User: The target is a DUF4252 domain-containing protein from Flavobacterium: MKTLFSIVVSFLFLAAQELPDVRERYHSASKTKQNAEQFYQLVAKYNGDNKTVLAYKGAGISLKSKFEPDRKLKRDFFIEGVKLVENAVKKEPNNVEIRLIRLSIQENTPKLLKYKANIDEDKKVIVTAYEKQSGDLKEIIQRYVKQSKVFTDKEKQLILK

The starting minibinder is: QSSSNGNEFNFYGVDDDDDDDEEEEPEFVPAILAMAEAEEDEEIDEEEEEKLKKLAQFAYKLLDKAFAKIDAMQKELEEKELLQ

Predicted complex (target, then binder):
């Protein structure tokens, strides 16, 4: 009885964990073509109302551009991904996780693509609201900030202490 | 000796943080986004929509040029890694 109950609870927990799985997989999604494709497959069919998941979908589409040999498709993936991310920010401007996603794209996109205008804005939202976030989101923010080049030493001290 | 996961967010495999002193072009992403919004707006008149379409087409050409440069940078990095 307890073994069966534990198995059922585990299945329900896994079924409810879409966002946590997306958060964890995003961390390494850009490292290889395989990781980027797996992350894309995780988010590609999402068409629900969760703007955070839609922002991750936008990031996943943008990452496909990295490994696309056809320049025209490369461009189209970038544009489609940016449209999703920008819409998510517009709909939920105070959502710290969405701001972190846009910042992670803009920081790690070459200057030639001219998609870096919001880095300072997004940093301010993240730093200002950091202490109010859940423990899980705080860990995601910390993990990004450790490797980021756009956060100042003072901002890193506030977040990584 | 930094074998850490320090560059986990690498969207295009290149870094162009050097001074690109080419003329500051208008941001083409906002032009493309404005056209996408206009296509969903039934209140926009035909003349204004055509003007936004031409601006977006110009922005797409600039973006193609930028991706051509990125492709060249990616190939150069791959050649340097093979020589190591």
């Amino acid at each position: 009885m307890k073994t069966l109950f534990s198995i059922v609870v585990s299945f329900l927990f896994l079924a409810a964990q879409e966002l946590p799985d997306v958060r964890e997989r995003y961390h390494s999604a850009s490292k290889t073509k395989q990781n980027a494709e797996q992350f894309y497959q995780l988010v590609a069919k999402y068409n629900g109302d969760n703007k955070t998941v839609l922002a991750y979908k936008g990031a996943g589409i943008s990452l496909k551009s990295k490994f696309e040999p056809d320049r025209k498709l490369k461009r189209d993936f970038f544009i489609e991904g940016v449209k999703l991310v920008e819409n998510a920010v517009k709909k939920e401007p105070n959502n710290v996780e969405i701001r972190l996603i846009r910042l992670s794209i803009q920081e790690n996109t070459p200057k030639l693509l001219k998609y870096k205008a919001n880095i300072d804005e997004d940093k301010k939202v993240i730093v200002t609201a950091y202490e109010k976030q859940s423990g899980d989101l705080k860990e995601i923010i910390q993990r990004y900030v450790k490797q980021s080049k756009v956060f100042t030493d003072k901002e890193k001290q506030l977040i990584l202490k | 000796q930094s074998s850490s996961n320090g560059n986990e967010f690498n969207f295009y495999g290149v870094d162009d943080d050097d001074d690109d002193d080419e003329e500051e072009e208008p941001e083409f992403v906002p032009a493309i986004l404005a056209m996408a919004e206009a296509e969903e707006d039934e209140e926009i008149d035909e003349e204004e929509e055509e003007k936004l379409k031409k601006l977006a087409q110009f922005a797409y050409k600039l973006l193609d040029k930028a991706f051509a440069k990125i492709d060249a940078m990616q190939k150069e990095l791959e050649e340097k890694e093979l020589l190591q």

Expert: Every structure and binding outcome here is computed, not measured.

User: The first mutant has glycine in place of Phe9, phenylalanine in place of Tyr12 and valine in place of Ala68. Phe9 touches target Tyr26 and Tyr144, Tyr12 target Ser65 and Pro110, and Ala68 target Arg71. Is the binder predicted to become less sticky?

Expert: No, it is predicted to be about equally sticky. Val68 still meets Arg71, while loop positions 9 and 12 lose steady contact. The contacts don't explain why this costs so little.

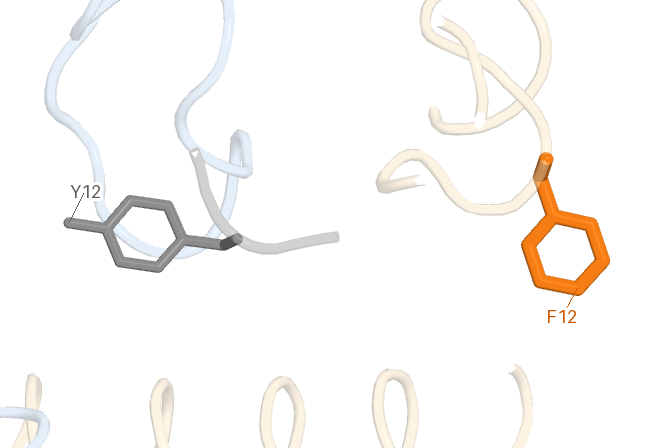
Phenylalanine in place of Tyr12, old binder overlaid on the new pose, with old side chains gray, new ones orange and target residues blue, though none is near enough here. Dashes in these pictures mark polar contacts in a single prediction; the discussion ignores those that don't recur across predictions.

User: Next come glutamate in place of Asp20, valine in place of Ala66 and alanine in place of Phe67. The first two lie near target Leu112; Phe67 rests against target Lys74, Arg75, Phe78 and Leu113. Is predicted affinity gained or lost?

Expert: Much is lost, and the model cannot place the binder reliably. Removing the large ring from helix 2 is the likeliest cause, though no edit is isolated.

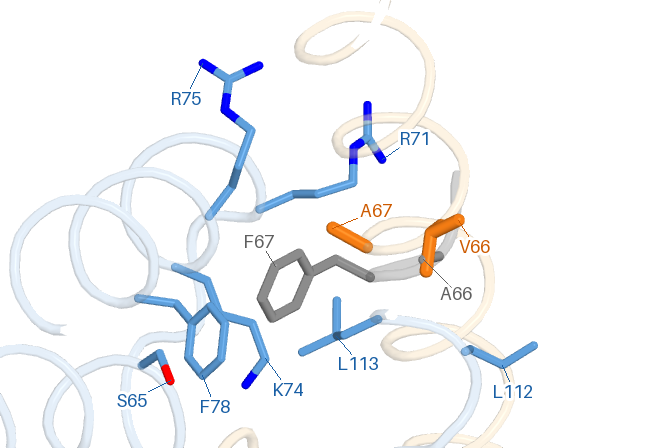
Alanine in place of Phe67 and valine in place of Ala66, with target Arg75, Phe78 and Leu112.

User: What is the verdict on glutamate in place of Asp18, leucine in place of Val29 and alanine in place of Leu63? Asp18 grazes target Lys111, Val29 touches target Phe78 and Tyr115, and Leu63 touches target Arg75, Phe78 and Ile79.

Expert: Very favourable; predicted binding rises greatly, making this the running best. Glu18 has no steady partner, Leu29 keeps both neighbours, and Ala63 touches only Arg75. Binder Phe28 now reaches target Phe78, so the smaller alanine may let the nonpolar surfaces fit better, but the edits share the credit.

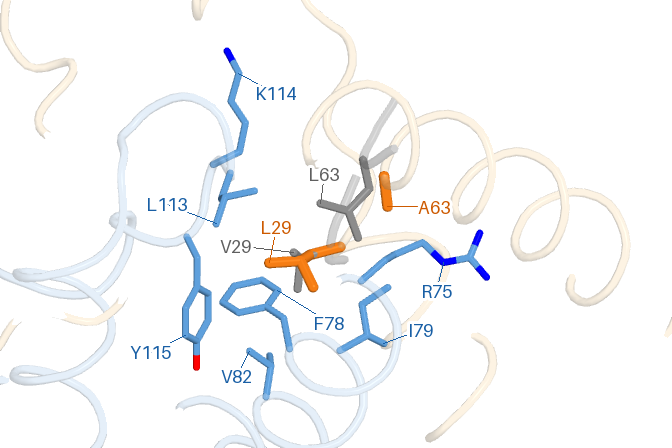
Leucine in place of Val29 and alanine in place of Leu63, with target Arg75, Phe78 and Tyr115.

User: Would histidine in place of Asn7, proline in place of Glu25 and arginine in place of Asp64 loosen the modelled grip? Asn7 skims target Lys31, Glu25 skims target Lys114, and Asp64 forms a salt bridge with target Arg71.

Expert: Yes, the modelled grip loosens greatly, leaving no trustworthy pose. Arginine probably faces repulsion from the basic target helix, and proline may constrain the loop.

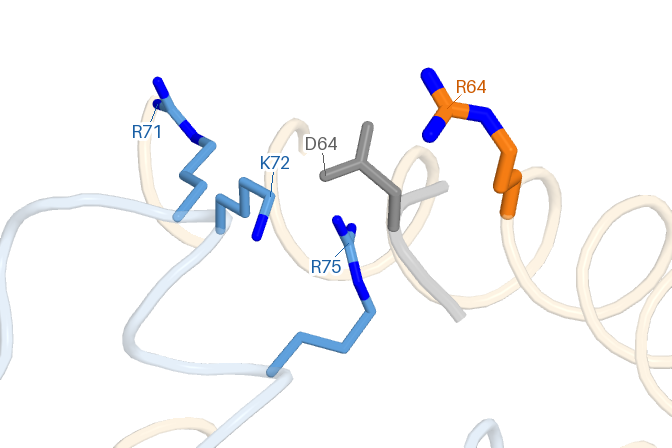
Arginine in place of Asp64, with target Arg71, Lys72 and Arg75.

User: Assess whether arginine in place of Tyr12 and leucine in place of Ala66 damage predicted binding. Tyr12 hydrogen-bonds to target Ser65 and touches target Phe78; Ala66 brushes target Leu112 and Leu113.

Expert: They don't; predicted binding is stable, and the running best stays. Arg12 finds no steady partner, but Leu66 settles against both leucines, possibly compensating.

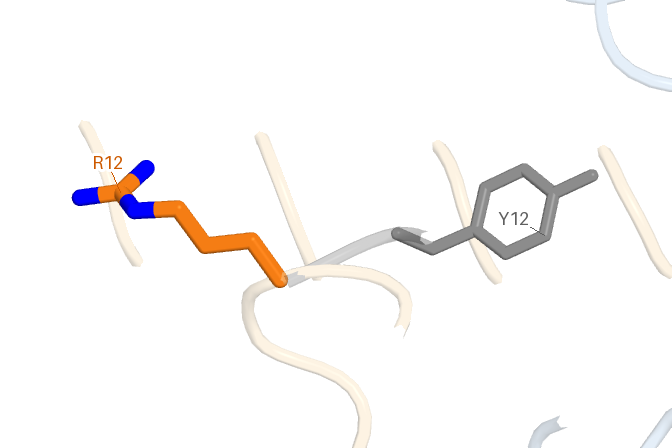
Arginine in place of Tyr12, old binder overlaid on the new pose, with no target residue near enough to draw.

User: With phenylalanine in place of Tyr12, removing the hydroxyl near target Ser65, and asparagine in place of Ala63, beside target Arg75, is the binder less sticky?

Expert: Yes, it is predicted to be far less sticky, with no dependable pose. The first mutant tolerates Phe12, so suspicion leans toward polar asparagine near the target's nonpolar patch.

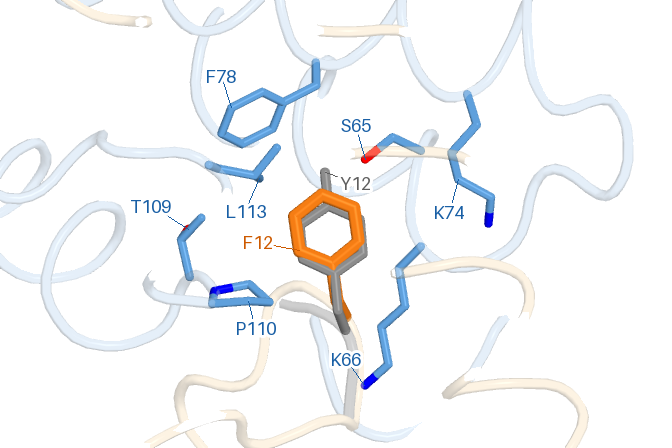
Phenylalanine in place of Tyr12, with target Ser65, Phe78 and Pro110.

User: Does affinity rise or fall with asparagine in place of Asp17 and proline in place of Ala36? Asp17 has a backbone hydrogen bond with target Lys111, and Ala36 touches target Lys83.

Expert: Predicted affinity falls. Asn17 only grazes Lys111, Pro36 loses its contact, and binder Glu37 loses its salt bridge to target Lys90. Proline plausibly distorts helix 1.

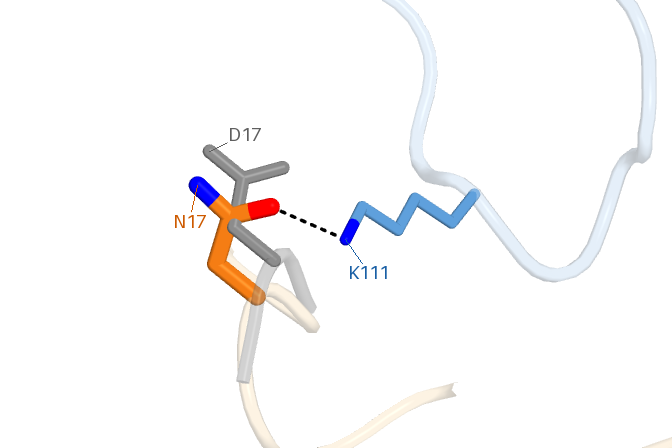
Asparagine in place of Asp17, with target Lys111.

User: How would you judge phenylalanine in place of Asn7 and methionine in place of Phe11? Asn7 skims target Lys31 and Gln147; Phe11 touches target Leu63, Ile105 and Asn108.

Expert: Favourable; predicted binding goes up, and this becomes the running best. Phe7 lies against target Tyr26, His27, Arg143, Tyr144 and Gln147. Met11 keeps the backbone hydrogen bond to Asn108 and reaches target Phe78. A ring among aromatic neighbours and a flexible nonpolar chain could both help.

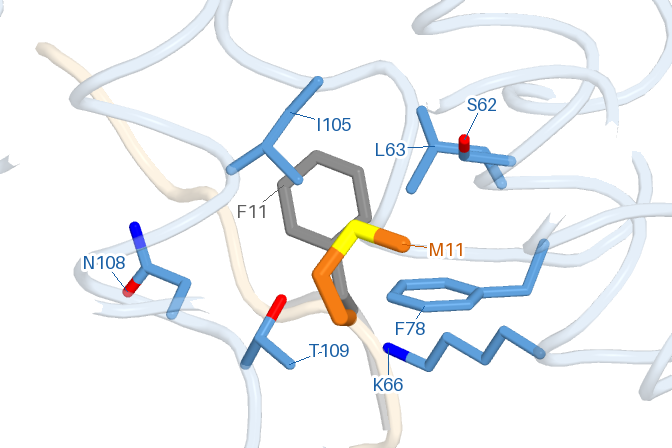
Methionine in place of Phe11, with target Leu63, Phe78 and Asn108.

User: Would glutamate in place of Leu62, which has no steady partner, and valine in place of Ala68, beside target Arg71, cost grip?

Expert: Yes, the modelled grip loosens sharply. Glu62 stays off the target and Val68 still touches Arg71, so their contacts don't explain it. Since Val68 is tolerated earlier, losing leucine may unsettle the binder's own fold.

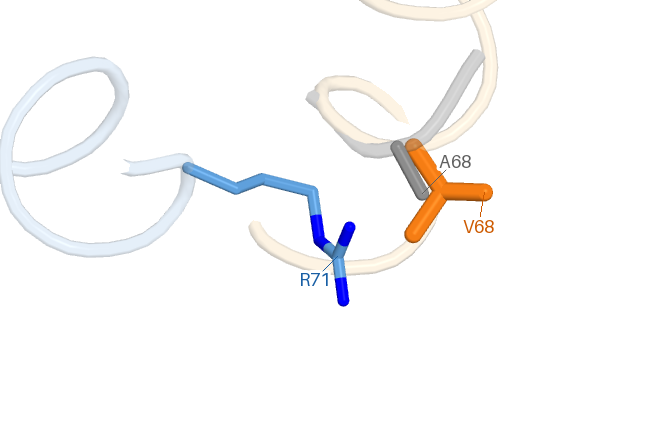
Valine in place of Ala68, with target Arg71.

User: Do leucine in place of Phe67 and tyrosine in place of Ile70 harm binding? Phe67 touches target Arg75 and Phe78; Ile70 touches target Pro110, Leu112 and Leu113.

Expert: They do; predicted binding suffers badly. Leu67 no longer reaches Phe78, and Tyr70 keeps only Pro110. Both probably fit this nonpolar surface less closely.

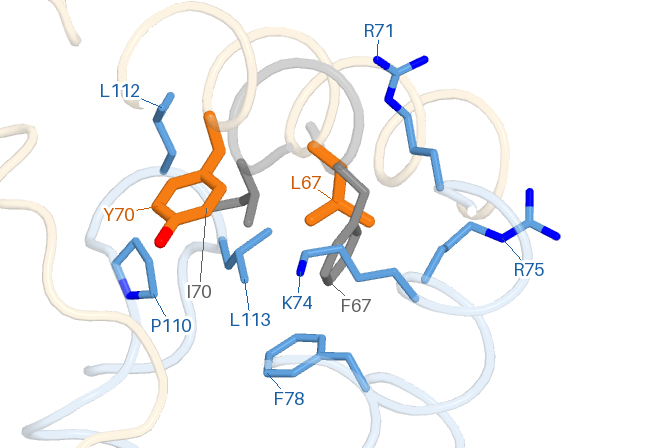
Leucine in place of Phe67 and tyrosine in place of Ile70, with target Phe78, Pro110 and Leu113.

User: Is stickiness lost with phenylalanine in place of Asp20, threonine in place of Glu25 and aspartate in place of Glu40? Asp20 has no steady partner, Glu25 brushes target Leu112, and Glu40 bonds to target Asn87 and Lys91.

Expert: No, predicted stickiness is about equal, so nothing carries forward. Phe20 and Thr25 both settle against Leu112, perhaps offsetting the bonds that the shorter Asp40 loses.

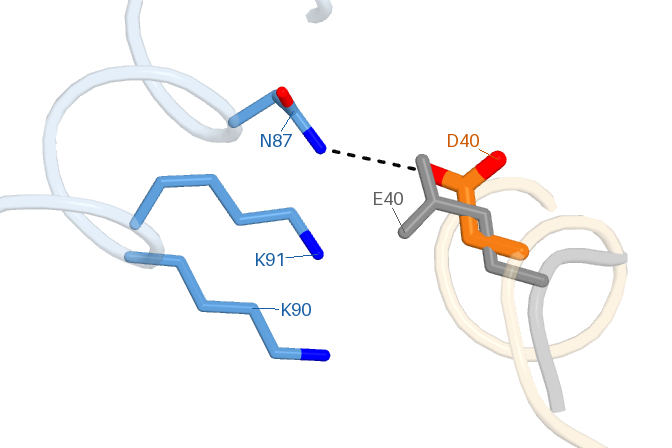
Aspartate in place of Glu40, with target Asn87, Lys90 and Lys91.

User: Consider leucine in place of Phe9, glutamine in place of Tyr12 and asparagine in place of Tyr60. Phe9 touches target Tyr26 and Ile105, Tyr12 bonds to target Ser65, and Tyr60 contacts target Arg75, Ile79 and Lys83. Is affinity gained or lost?

Expert: Predicted affinity drops steeply. The pose shifts: Leu9 moves to target Phe78 and Pro110, Gln12 disengages, and Asn60 keeps only Arg75. Losing these rings together probably removes too much packing.

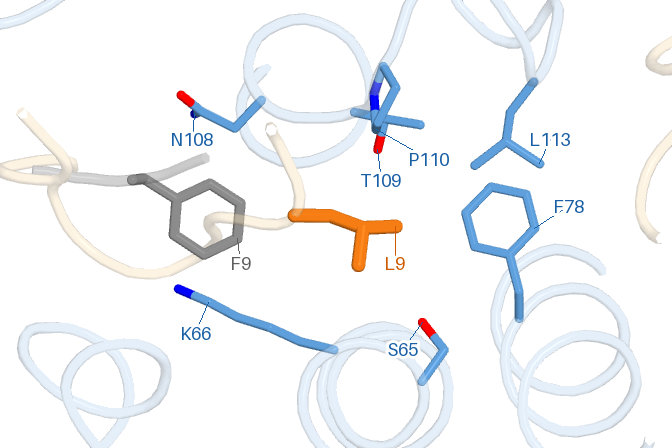
Leucine in place of Phe9, old binder overlaid on the new pose, with target Phe78, Asn108 and Pro110.

User: What is your verdict on tyrosine in place of Phe7, amid target Tyr26 and Tyr144, and valine in place of Glu8, whose backbone bonds to target His27?

Expert: Neutral; predicted binding is flat, and the running best stands. Tyr7 keeps the same neighbours, suggesting either ring fits. Val8 preserves the His27 bond, which needs only the backbone.

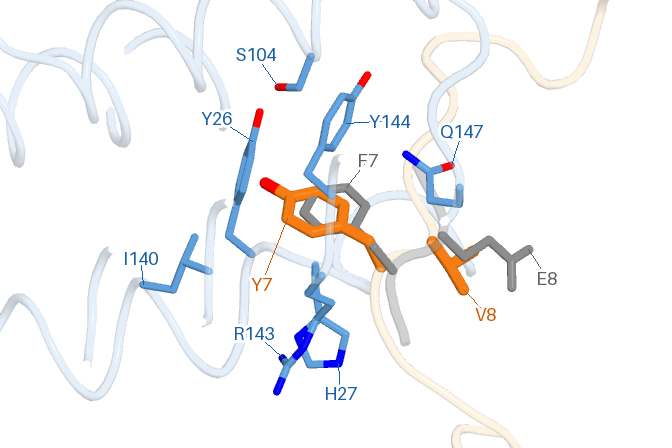
Tyrosine in place of Phe7 and valine in place of Glu8, with target Tyr26, His27 and Tyr144.

User: Would the grip slacken with tyrosine in place of Phe9, beside target Leu63 and Ile105, and arginine in place of Tyr12, beside target Ser65?

Expert: Yes, the modelled grip slackens greatly. The pose shifts and both positions lose steady contact. Arg12 is tolerated earlier alongside Leu66, so the added hydroxyl at position 9 may be a poor fit, though it is not isolated.

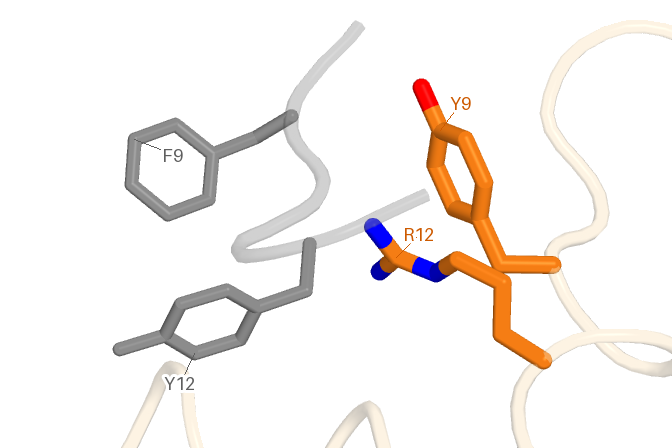
Tyrosine in place of Phe9 and arginine in place of Tyr12, old binder overlaid on the new pose, with no target residue near enough to draw.

User: Assess tryptophan in place of Ile32, methionine in place of Leu33 and aspartate in place of Ala63. These touch target Ile79, Lys83 and Arg75, respectively.

Expert: Predicted binding suffers severely, and no reliable pose emerges. Tryptophan may crowd Ile79, while aspartate echoes the earlier polar substitution at position 63.

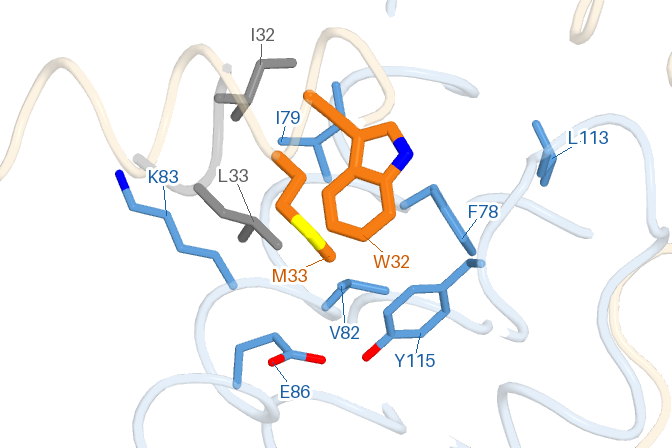
Tryptophan in place of Ile32 and methionine in place of Leu33, with target Ile79, Val82 and Lys83.

User: Is the binder less sticky with lysine in place of Gly6, glutamate in place of Met11 and tyrosine in place of Ala68? Gly6 bonds to target His27, Met11 touches target Leu63 and Phe78, and Ala68 touches target Arg71.

Expert: Yes, it is predicted to be less sticky. Tyr68 still meets Arg71, but the pose shifts and Lys6 and Glu11 disengage. A charge probably suits methionine's largely nonpolar site poorly.

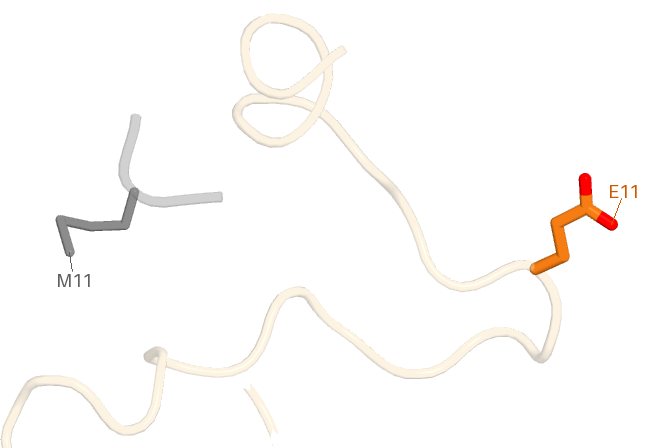
Glutamate in place of Met11, old binder overlaid on the new pose, with no target residue near enough to draw.

User: Which design is best overall, and what does this target want?

Expert: The best carries Phe7, Met11, Glu18, Leu29 and Ala63, and is predicted to bind far better than the start: QSSSNGFEFNMYGVDDDEDDDEEEEPEFLPAILAMAEAEEDEEIDEEEEEKLKKLAQFAYKLADKAFAKIDAMQKELEEKELLQ

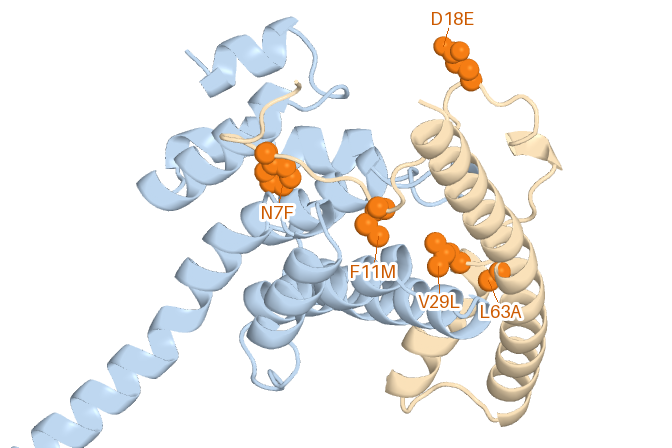
The final complex, target pale blue and binder pale orange, with changed side chains as orange spheres.

In the binder's loop, the predictions favor an aromatic ring at position 7 beside target Tyr26 and Tyr144, and nonpolar methionine at 11, with its backbone bonded to target Asn108. Phe9 and Tyr12 seem worth keeping, although some mutants tolerate their loss.

Around target Phe78, Ile79 and Leu113, they favor the binder's nonpolar Phe28, Ile32, Phe67 and Ile70, with small alanine at 63. Binder acids such as Glu37 complement the target's lysines.

Because edits come in groups, the warnings are inferences: avoid polar residues at 63, charge at 11 or 62, arginine at 64, proline in helix 1, extra bulk at 32 or 70, and shrinking Phe67.